A minibinder for a Bacteroidota sensory transduction regulator

The starting design is a 66-residue minibinder that rests its N-terminal loop, second strand and third helix against a sensory transduction regulator from Bacteroidota. Every structure and outcome here comes from computation, and nothing has been measured in a laboratory.

Target sequence: MKASISILVVLFSSFFAQAQMTNELLEEILTREVDSIEGYSGRWQMKLKELPMIVLTDETNDRMRIIAPIIEASRLDEDLLLDCMTANFHSALDVKYAISDGILWSVYIHPLSPLNEEQVKSAIEQVFLAAATFGTSFSSTPLLFGGGDQSQQNVPAKKDSLIFKKT

Starting design: SYNFFNMTKEELRQFLKDRGVTVEFENGRMIIHLDEDKMTEEQKEKLSEYVKSTILQVAYLIKQQE

Co-folded model of the target and the binder:
């Protein structure tokens, strides 16, 4: 009787441990969670509440990225850079502010195969919120962590909502 | 709607140009030019954070094709 129970538990655990995220399953999840999605397997553009986002996968190297563009990197002053770096330790949680190709991004990076649906949903929300709160709370969640300093911490928001440029 | 991943660099640049936008890449920087004379009054009034984010997304895809 004890041997039969042990065999059942092992078989049950093995069954659940074999579920892996794929591009096909990921696309199904993304389609349900965002307002619009286009592209092709492993290269999706999507929108959530007017925010454009990109999802990239590399099945060979087992990688998934969700990225949202925020602002040109040339528009970052020292105070904004320090705010992003500080947030990366505290309020950005599983996402980060990062620069690539002259752009500041809200970025989530994870191995593809071990992801579950709830992690993907959380990652989408975190990327969105970190991008949407750039210049204010710099947070990937409505809950702020960091010693309870939210009430004392106002981001000095002398932010242009427009890009000034020279033509 | 537009599928930017299926567009060539030249098509993406034309998409921006039709909307009064040009982009340059110099020393790891991205420089975005807005030509307000080519923008409609609606475009000028609706130039929001998210419209700007779409411009950045398209500029990124242009860069990836260089």
């Amino acid at each position: 009787m004890k041997a039969s129970i042990s065999i059942l538990v092992v078989l049950f655990s093995s069954f659940f441990a074999q579920a892996q995220m794929t591009n096909e399953l990921l696309e199904e999840i993304l389609t349900r969670e965002v307002d619009s999605i286009e592209g092709y397997s492993g290269r999706w553009q999507m929108k959530l509440k007017e925010l454009p986002m990109i999802v990239l996968t590399d099945e060979t190297n087992d990688r998934m990225r969700i990225i949202a563009p925020i602002i040109e990197a040339s528009r970052l002053d020292e105070d904004l850079l320090l705010d992003c770096m500080t947030a990366n330790f505290h309020s950005a949680l599983d996402v980060k502010y990062a620069i690539s190709d002259g752009i500041l991004w809200s970025v989530y990076i994870h191995p593809l195969s071990p992801l579950n649906e709830e992690q993907v949903k959380s990652a989408i929300e975190q990327v969105f919120l970190a991008a949407a709160t750039f210049g204010t709370s710099f947070s990937s969640t409505p809950l702020l962590f960091g010693g309870g300093d939210q009430s004392q911490q106002n981001v000095p928001a002398k932010k242009d909502s427009l890009i000034f440029k020279k033509t | 709607s537009y599928n930017f991943f299926n567009m060539t660099k030249e098509e993406l640049r034309q998409f921006l140009k039709d909307r009064g936008v040009t982009v340059e890449f110099e020393n790891g920087r991205m420089i975005i030019h807005l030509d307000e004379d080519k923008m409609t009054e609606e475009q000028k009034e609706k130039l929001s954070e998210y419209v700007k984010s779409t411009i950045l997304q398209v500029a990124y895809l242009i860069k990836q094709q260089e």

In the binder's loop, the backbones of Tyr2 and Phe4 hydrogen-bond to target Gln45, while Phe5 lies among target Tyr40, Arg43, Trp44, Gln45, Ile54 and Leu56. From the helix, binder Leu56 meets target Pro69, Ile71 and Glu72, and binder Tyr60 meets target Ile54, Ile67, Asp101 and Trp105. This design is the first lead, and each round tests replacements on the current lead.

Round 1 brings R29N and Q57M, predicted to bind more tightly than the starting design. On the binder's helix, Met57 keeps the glutamine's contact with target Ile54 and adds Pro52, nonpolar neighbours that plausibly suit methionine. Strand position 29 gives up a faint contact with target Gly102. Their effects cannot be separated, and both are carried forward.

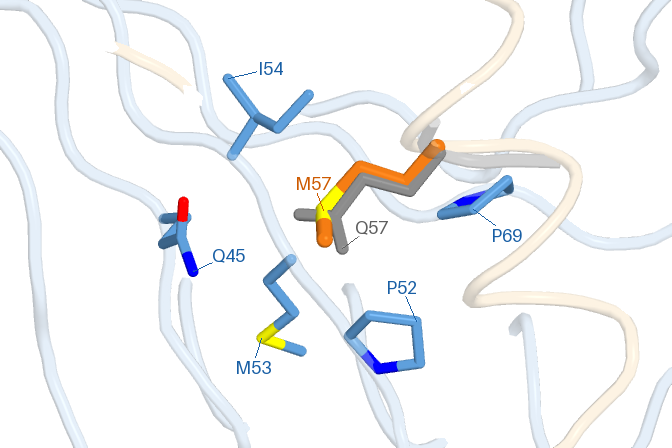
Q57M beside target Pro52 and Ile54, with the old side chain gray, the new one orange and the target's residues blue. These views use one predicted model apiece and draw its polar contacts as dashes; only those that persist from model to model count as bonds in the text.

Should F5L and Q64F be adopted in round 2, the target is expected to be held more weakly. They remove the binder's well-surrounded loop ring and a helix glutamine that hydrogen-bonds to target Asp101. Either loss could matter, but the variant cannot be placed reliably, and it is dropped.

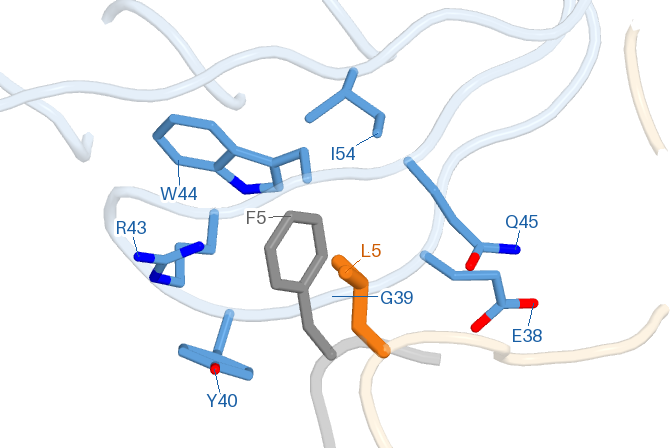
F5L among target Tyr40, Arg43, Trp44, Gln45 and Ile54.

With Y60M in place in round 3, the modelled target is engaged about as well as by the current lead. Of the tyrosine's partners, methionine keeps only target Trp105. The binder moves, however, and its Ile32 and Lys52 reach target Phe164, which may compensate. Tyr60 stays.

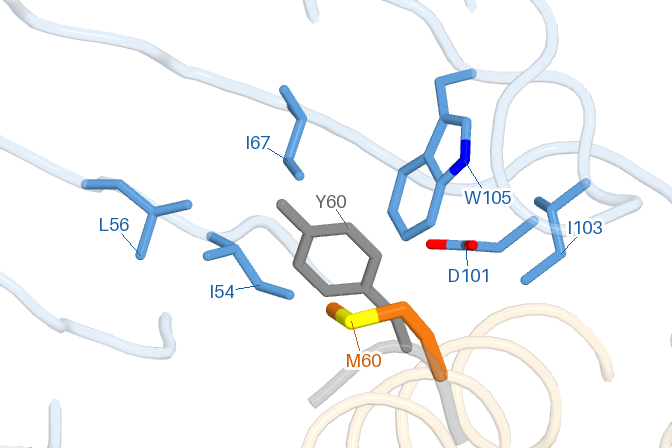
Y60M near target Ile54, Ile67, Asp101 and Trp105.

For F4P, G28F and K63R in round 4, predicted binding is far lower, and no trustworthy arrangement emerges. Proline constrains the backbone and lacks an amide hydrogen, so it may disturb the loop's bond to target Gln45. Added bulk at binder Gly28, or the change to binder Lys63, both beside target Asp101, could also contribute. None is kept.

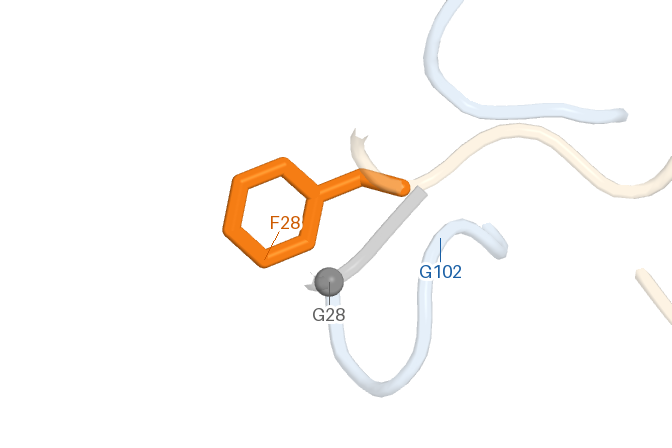
G28F near target Gly102, with the variant laid onto the earlier design's pose.

Relative to the current lead, N6E in round 5 gives a binder predicted to be about equivalent. This loop position now leans more fully on target Tyr40, while binder Gln64 loses its hydrogen bond to target Asp101, perhaps an even trade. The lead is unchanged.

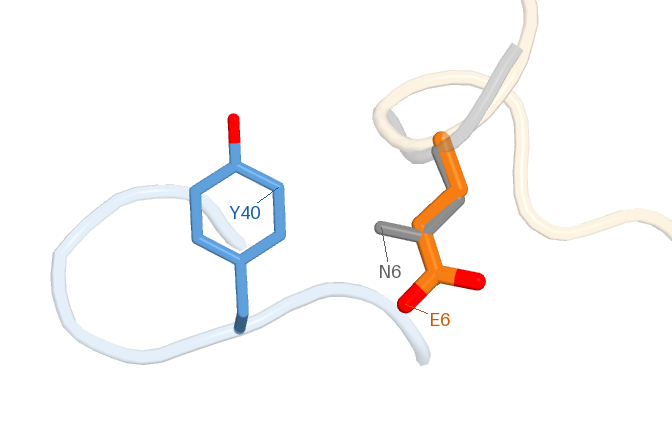
N6E beside target Tyr40.

Round 6 brings S53K and L56Y, computed to bind more tightly than the current lead. On the helix, Lys53 extends the serine's reach from target Pro52 to Pro69 and Ile70. Tyr56 retains the leucine's neighbours and adds a hydrogen bond to target Glu72. Either could account for the gain, and both enter the lead.

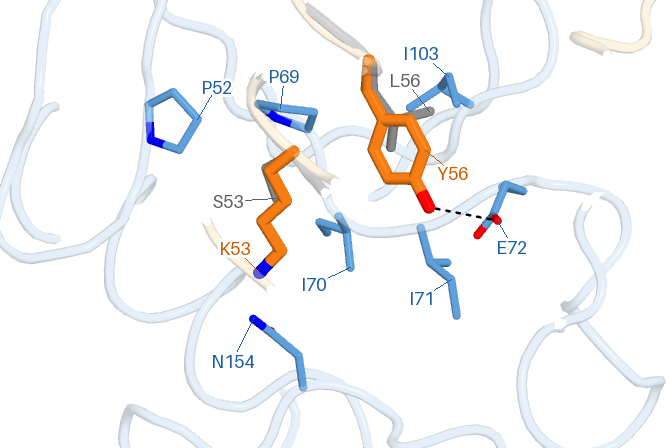
L56Y and S53K near target Pro52, Pro69, Ile70 and Glu72, with the old binder laid onto the new pose.

Should E36K and K52A be adopted in round 7, a weaker hold is predicted. Binder loop position 36 has no lasting partner before or after. On the helix, alanine removes Lys52's salt bridge to target Asp160, which may outweigh any relief from the nearby positive charge of target Arg75. The cause is not isolated, and both are discarded.

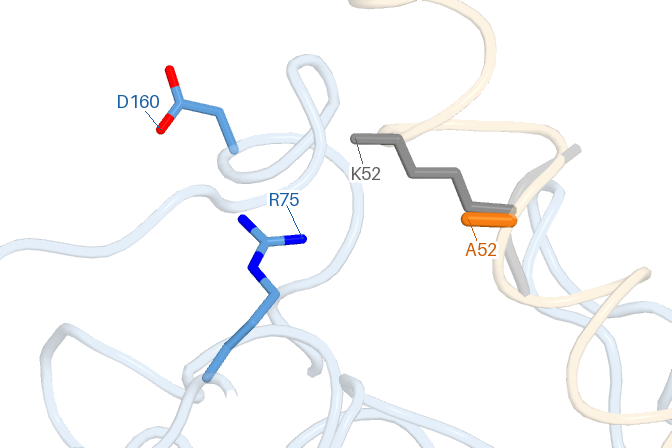
K52A near target Arg75 and Asp160.

With F5A and Y56R in place in round 8, predicted engagement is far worse. Binder Ala5 makes a backbone hydrogen bond to target Gln45 but loses all the ring's packing. Binder Arg56 forms salt bridges to target Glu72 and Asp160, yet approaches the like-charged Arg75. The vacated ring site is a likely cost, possibly compounded by repulsion, and the lead stands.

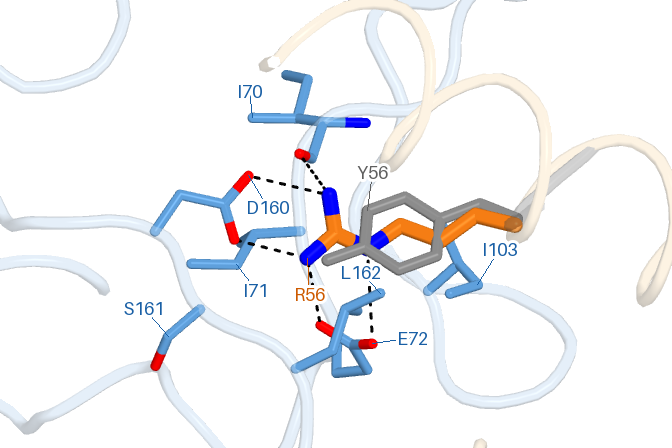
Y56R among target Ile70, Ile71, Glu72 and Asp160.

For E41V and K53V in round 9, computed binding is lower. Position 41, on the binder's second helix, stays out of steady contact. The shorter Val53 retains target Pro52 and Pro69 but loses Ile70. Valine is also a poor helix former, which could matter at either site. Neither is retained.

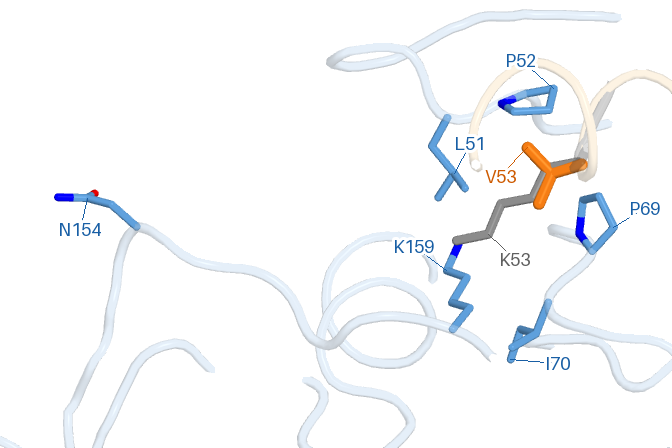
K53V near target Pro52, Pro69 and Ile70.

Relative to the current lead, L61I in round 10 leaves predicted binding about level. Both helix side chains only graze target Ile54, which probably explains the tolerance. Elsewhere, the binder's strand gains contacts with target Asp101 and Gly102 as others lapse. Leu61 stays.

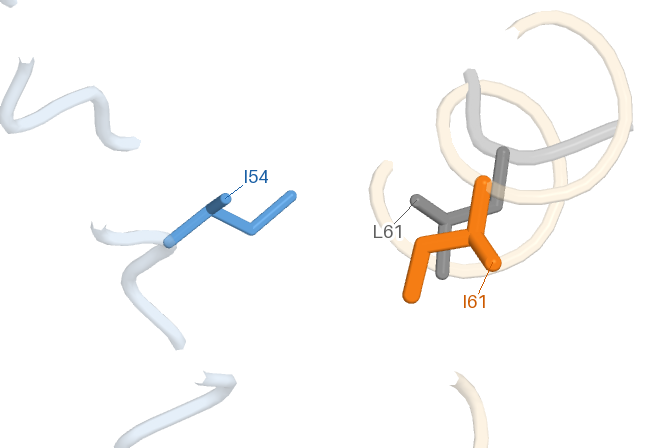
L61I beside target Ile54.

Round 11 brings Y56L, predicted to be tighter than the current lead, and it is carried forward. The restored leucine loses the hydrogen bond to target Glu72 but still lies against Pro69, Ile71, Glu72 and Ile103. Fit to this largely nonpolar patch seems to count for more than that bond. The reversal also points to S53K as the source of the gain in round 6.

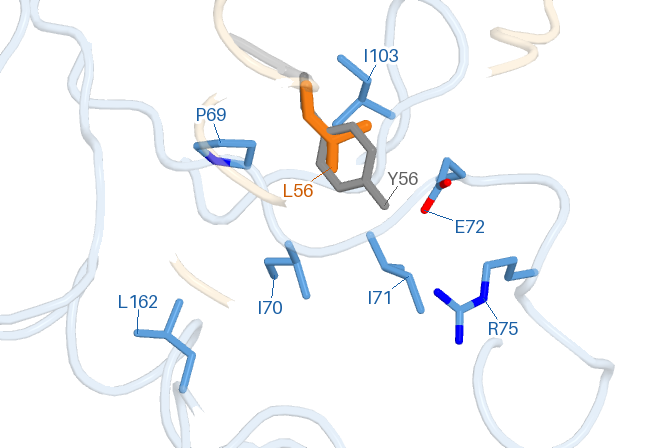
Y56L among target Pro69, Ile71, Glu72 and Ile103.

Should I32N, Y60N and L61Y be adopted in round 12, the expected hold is far weaker, with no dependable placement. Binder Ile32 and Leu61 only skim the target beforehand, so suspicion falls on position 60, where a small polar asparagine may fail to cover target Trp105 as tyrosine and methionine do. That remains an inference, and all three are dropped.

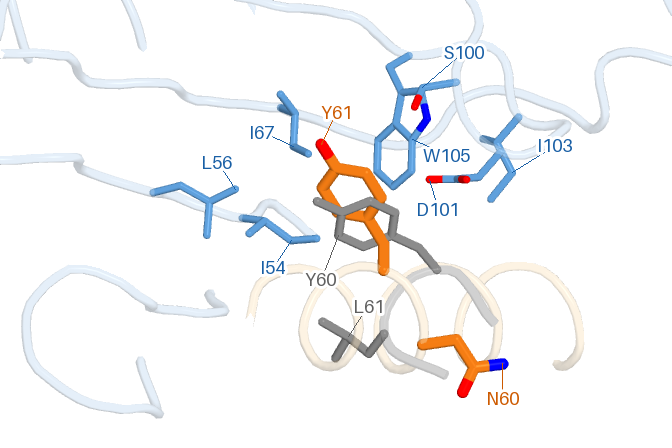
L61Y and Y60N near target Ile54, Ile67 and Trp105.

With M30A, L34A and K53S in place in round 13, the target is predicted to be engaged better. The binder resettles, and its strand position 30 trades contact with target Ile103 for a backbone-to-backbone hydrogen bond with Asp101, while binder Asn29 bonds to the backbone of target Gly102. Binder Ser53 lets go of target Ile70, and loop position 34 has no regular partner either way. A smaller residue at 30 may let the strand approach, though the credit belongs to the trio, which joins the lead.

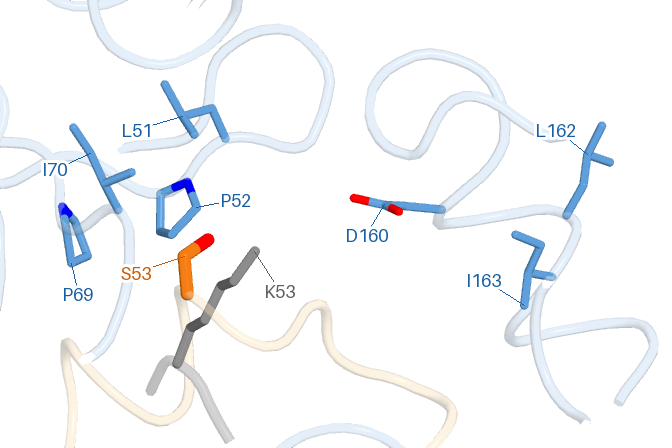
K53S near target Pro52, Pro69 and Ile70.

For I32R and K52R in round 14, modelled binding is lower. The new arginines, on the binder's strand and helix, both form salt bridges to target Glu72. However, Arg52 also nears target Arg75, and binder Leu56 slips off target Pro69. Repulsion and lost packing may outweigh the ion pairs, and neither replacement is kept.

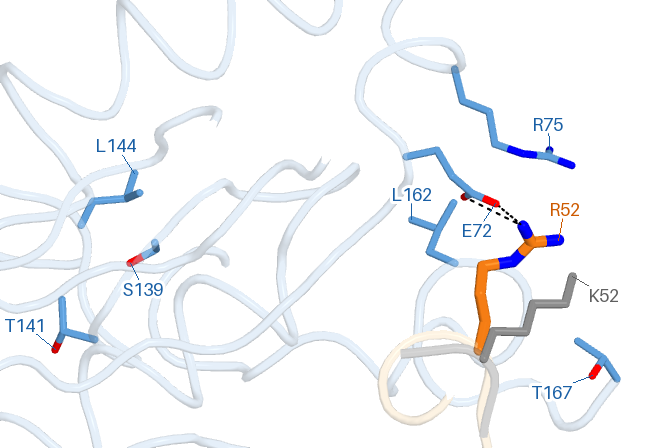
K52R near target Glu72 and Arg75.

Relative to the current lead, S1D in round 15 makes a roughly equivalent binder by prediction. As the binder repositions, its first residue exchanges a hydrogen bond to target Glu38 for a glancing contact with Lys47, suggesting that this terminal bond contributes little. Ser1 stays.

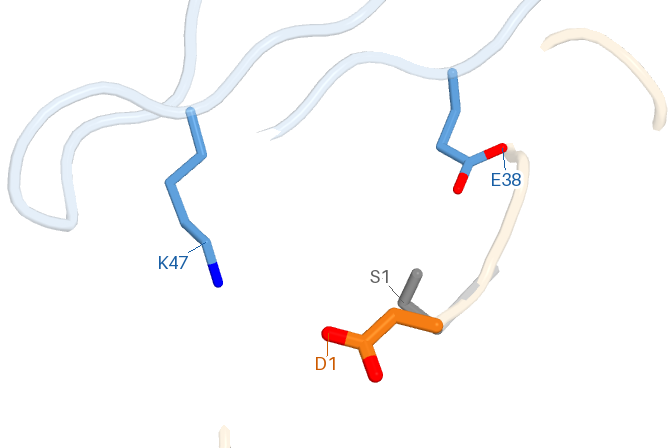
S1D near target Glu38 and Lys47.

Round 16 brings F4N and A30H, predicted to be far looser than the current lead. Binder Asn4 still bonds to target Gln45, and His30 bonds to the backbone of target Asp101 while touching Gly102 and Ile103. Yet the binder is displaced, and its Tyr2, Asn3 and Phe5 lose their links to target Gln45, Gly39 and Tyr40, respectively. Either replacement might unseat the loop, and both are set aside.

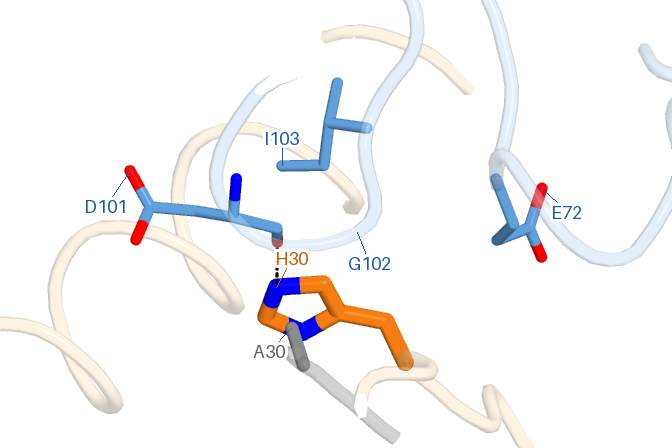
A30H near target Asp101, Gly102 and Ile103.

The best design is therefore the one from round 13. It differs from the start by R29N, M30A, L34A and Q57M, and is predicted to bind far better.

Final design: SYNFFNMTKEELRQFLKDRGVTVEFENGNAIIHADEDKMTEEQKEKLSEYVKSTILMVAYLIKQQE

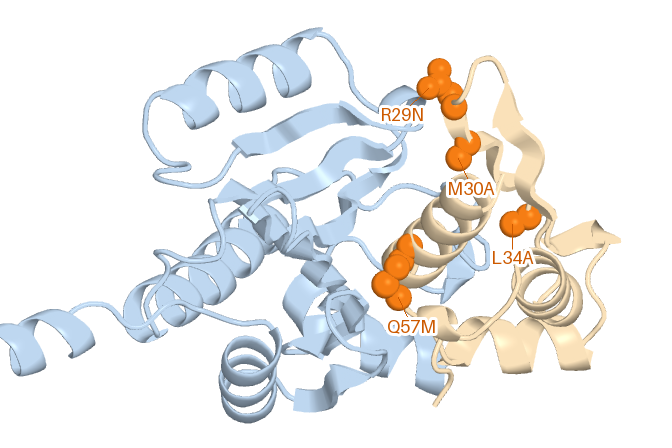
The whole final complex, with the target pale blue, the binder pale orange and side chains that differ from the start as orange spheres.

The predictions favor a binder whose loop bonds through its backbone to target Gln45 and sets Phe5 against the patch around target Trp44, although that ring is only ever replaced alongside other changes. On the helix they favor nonpolar side chains: leucine at 56 by target Pro69 and Ile71, methionine at 57 by target Pro52 and Ile54, and tyrosine or methionine at 60 over target Trp105. Binder position 53 accommodates lysine or serine, and on the strand, Asn29 and a small Ala30 accompany hydrogen bonds to the backbone of target Gly102 and Asp101. The predictions disfavor combinations that shrink binder Phe5, replace Phe4 with proline or asparagine, put asparagine at 60, or bring arginine near target Arg75, even when it gains a salt bridge.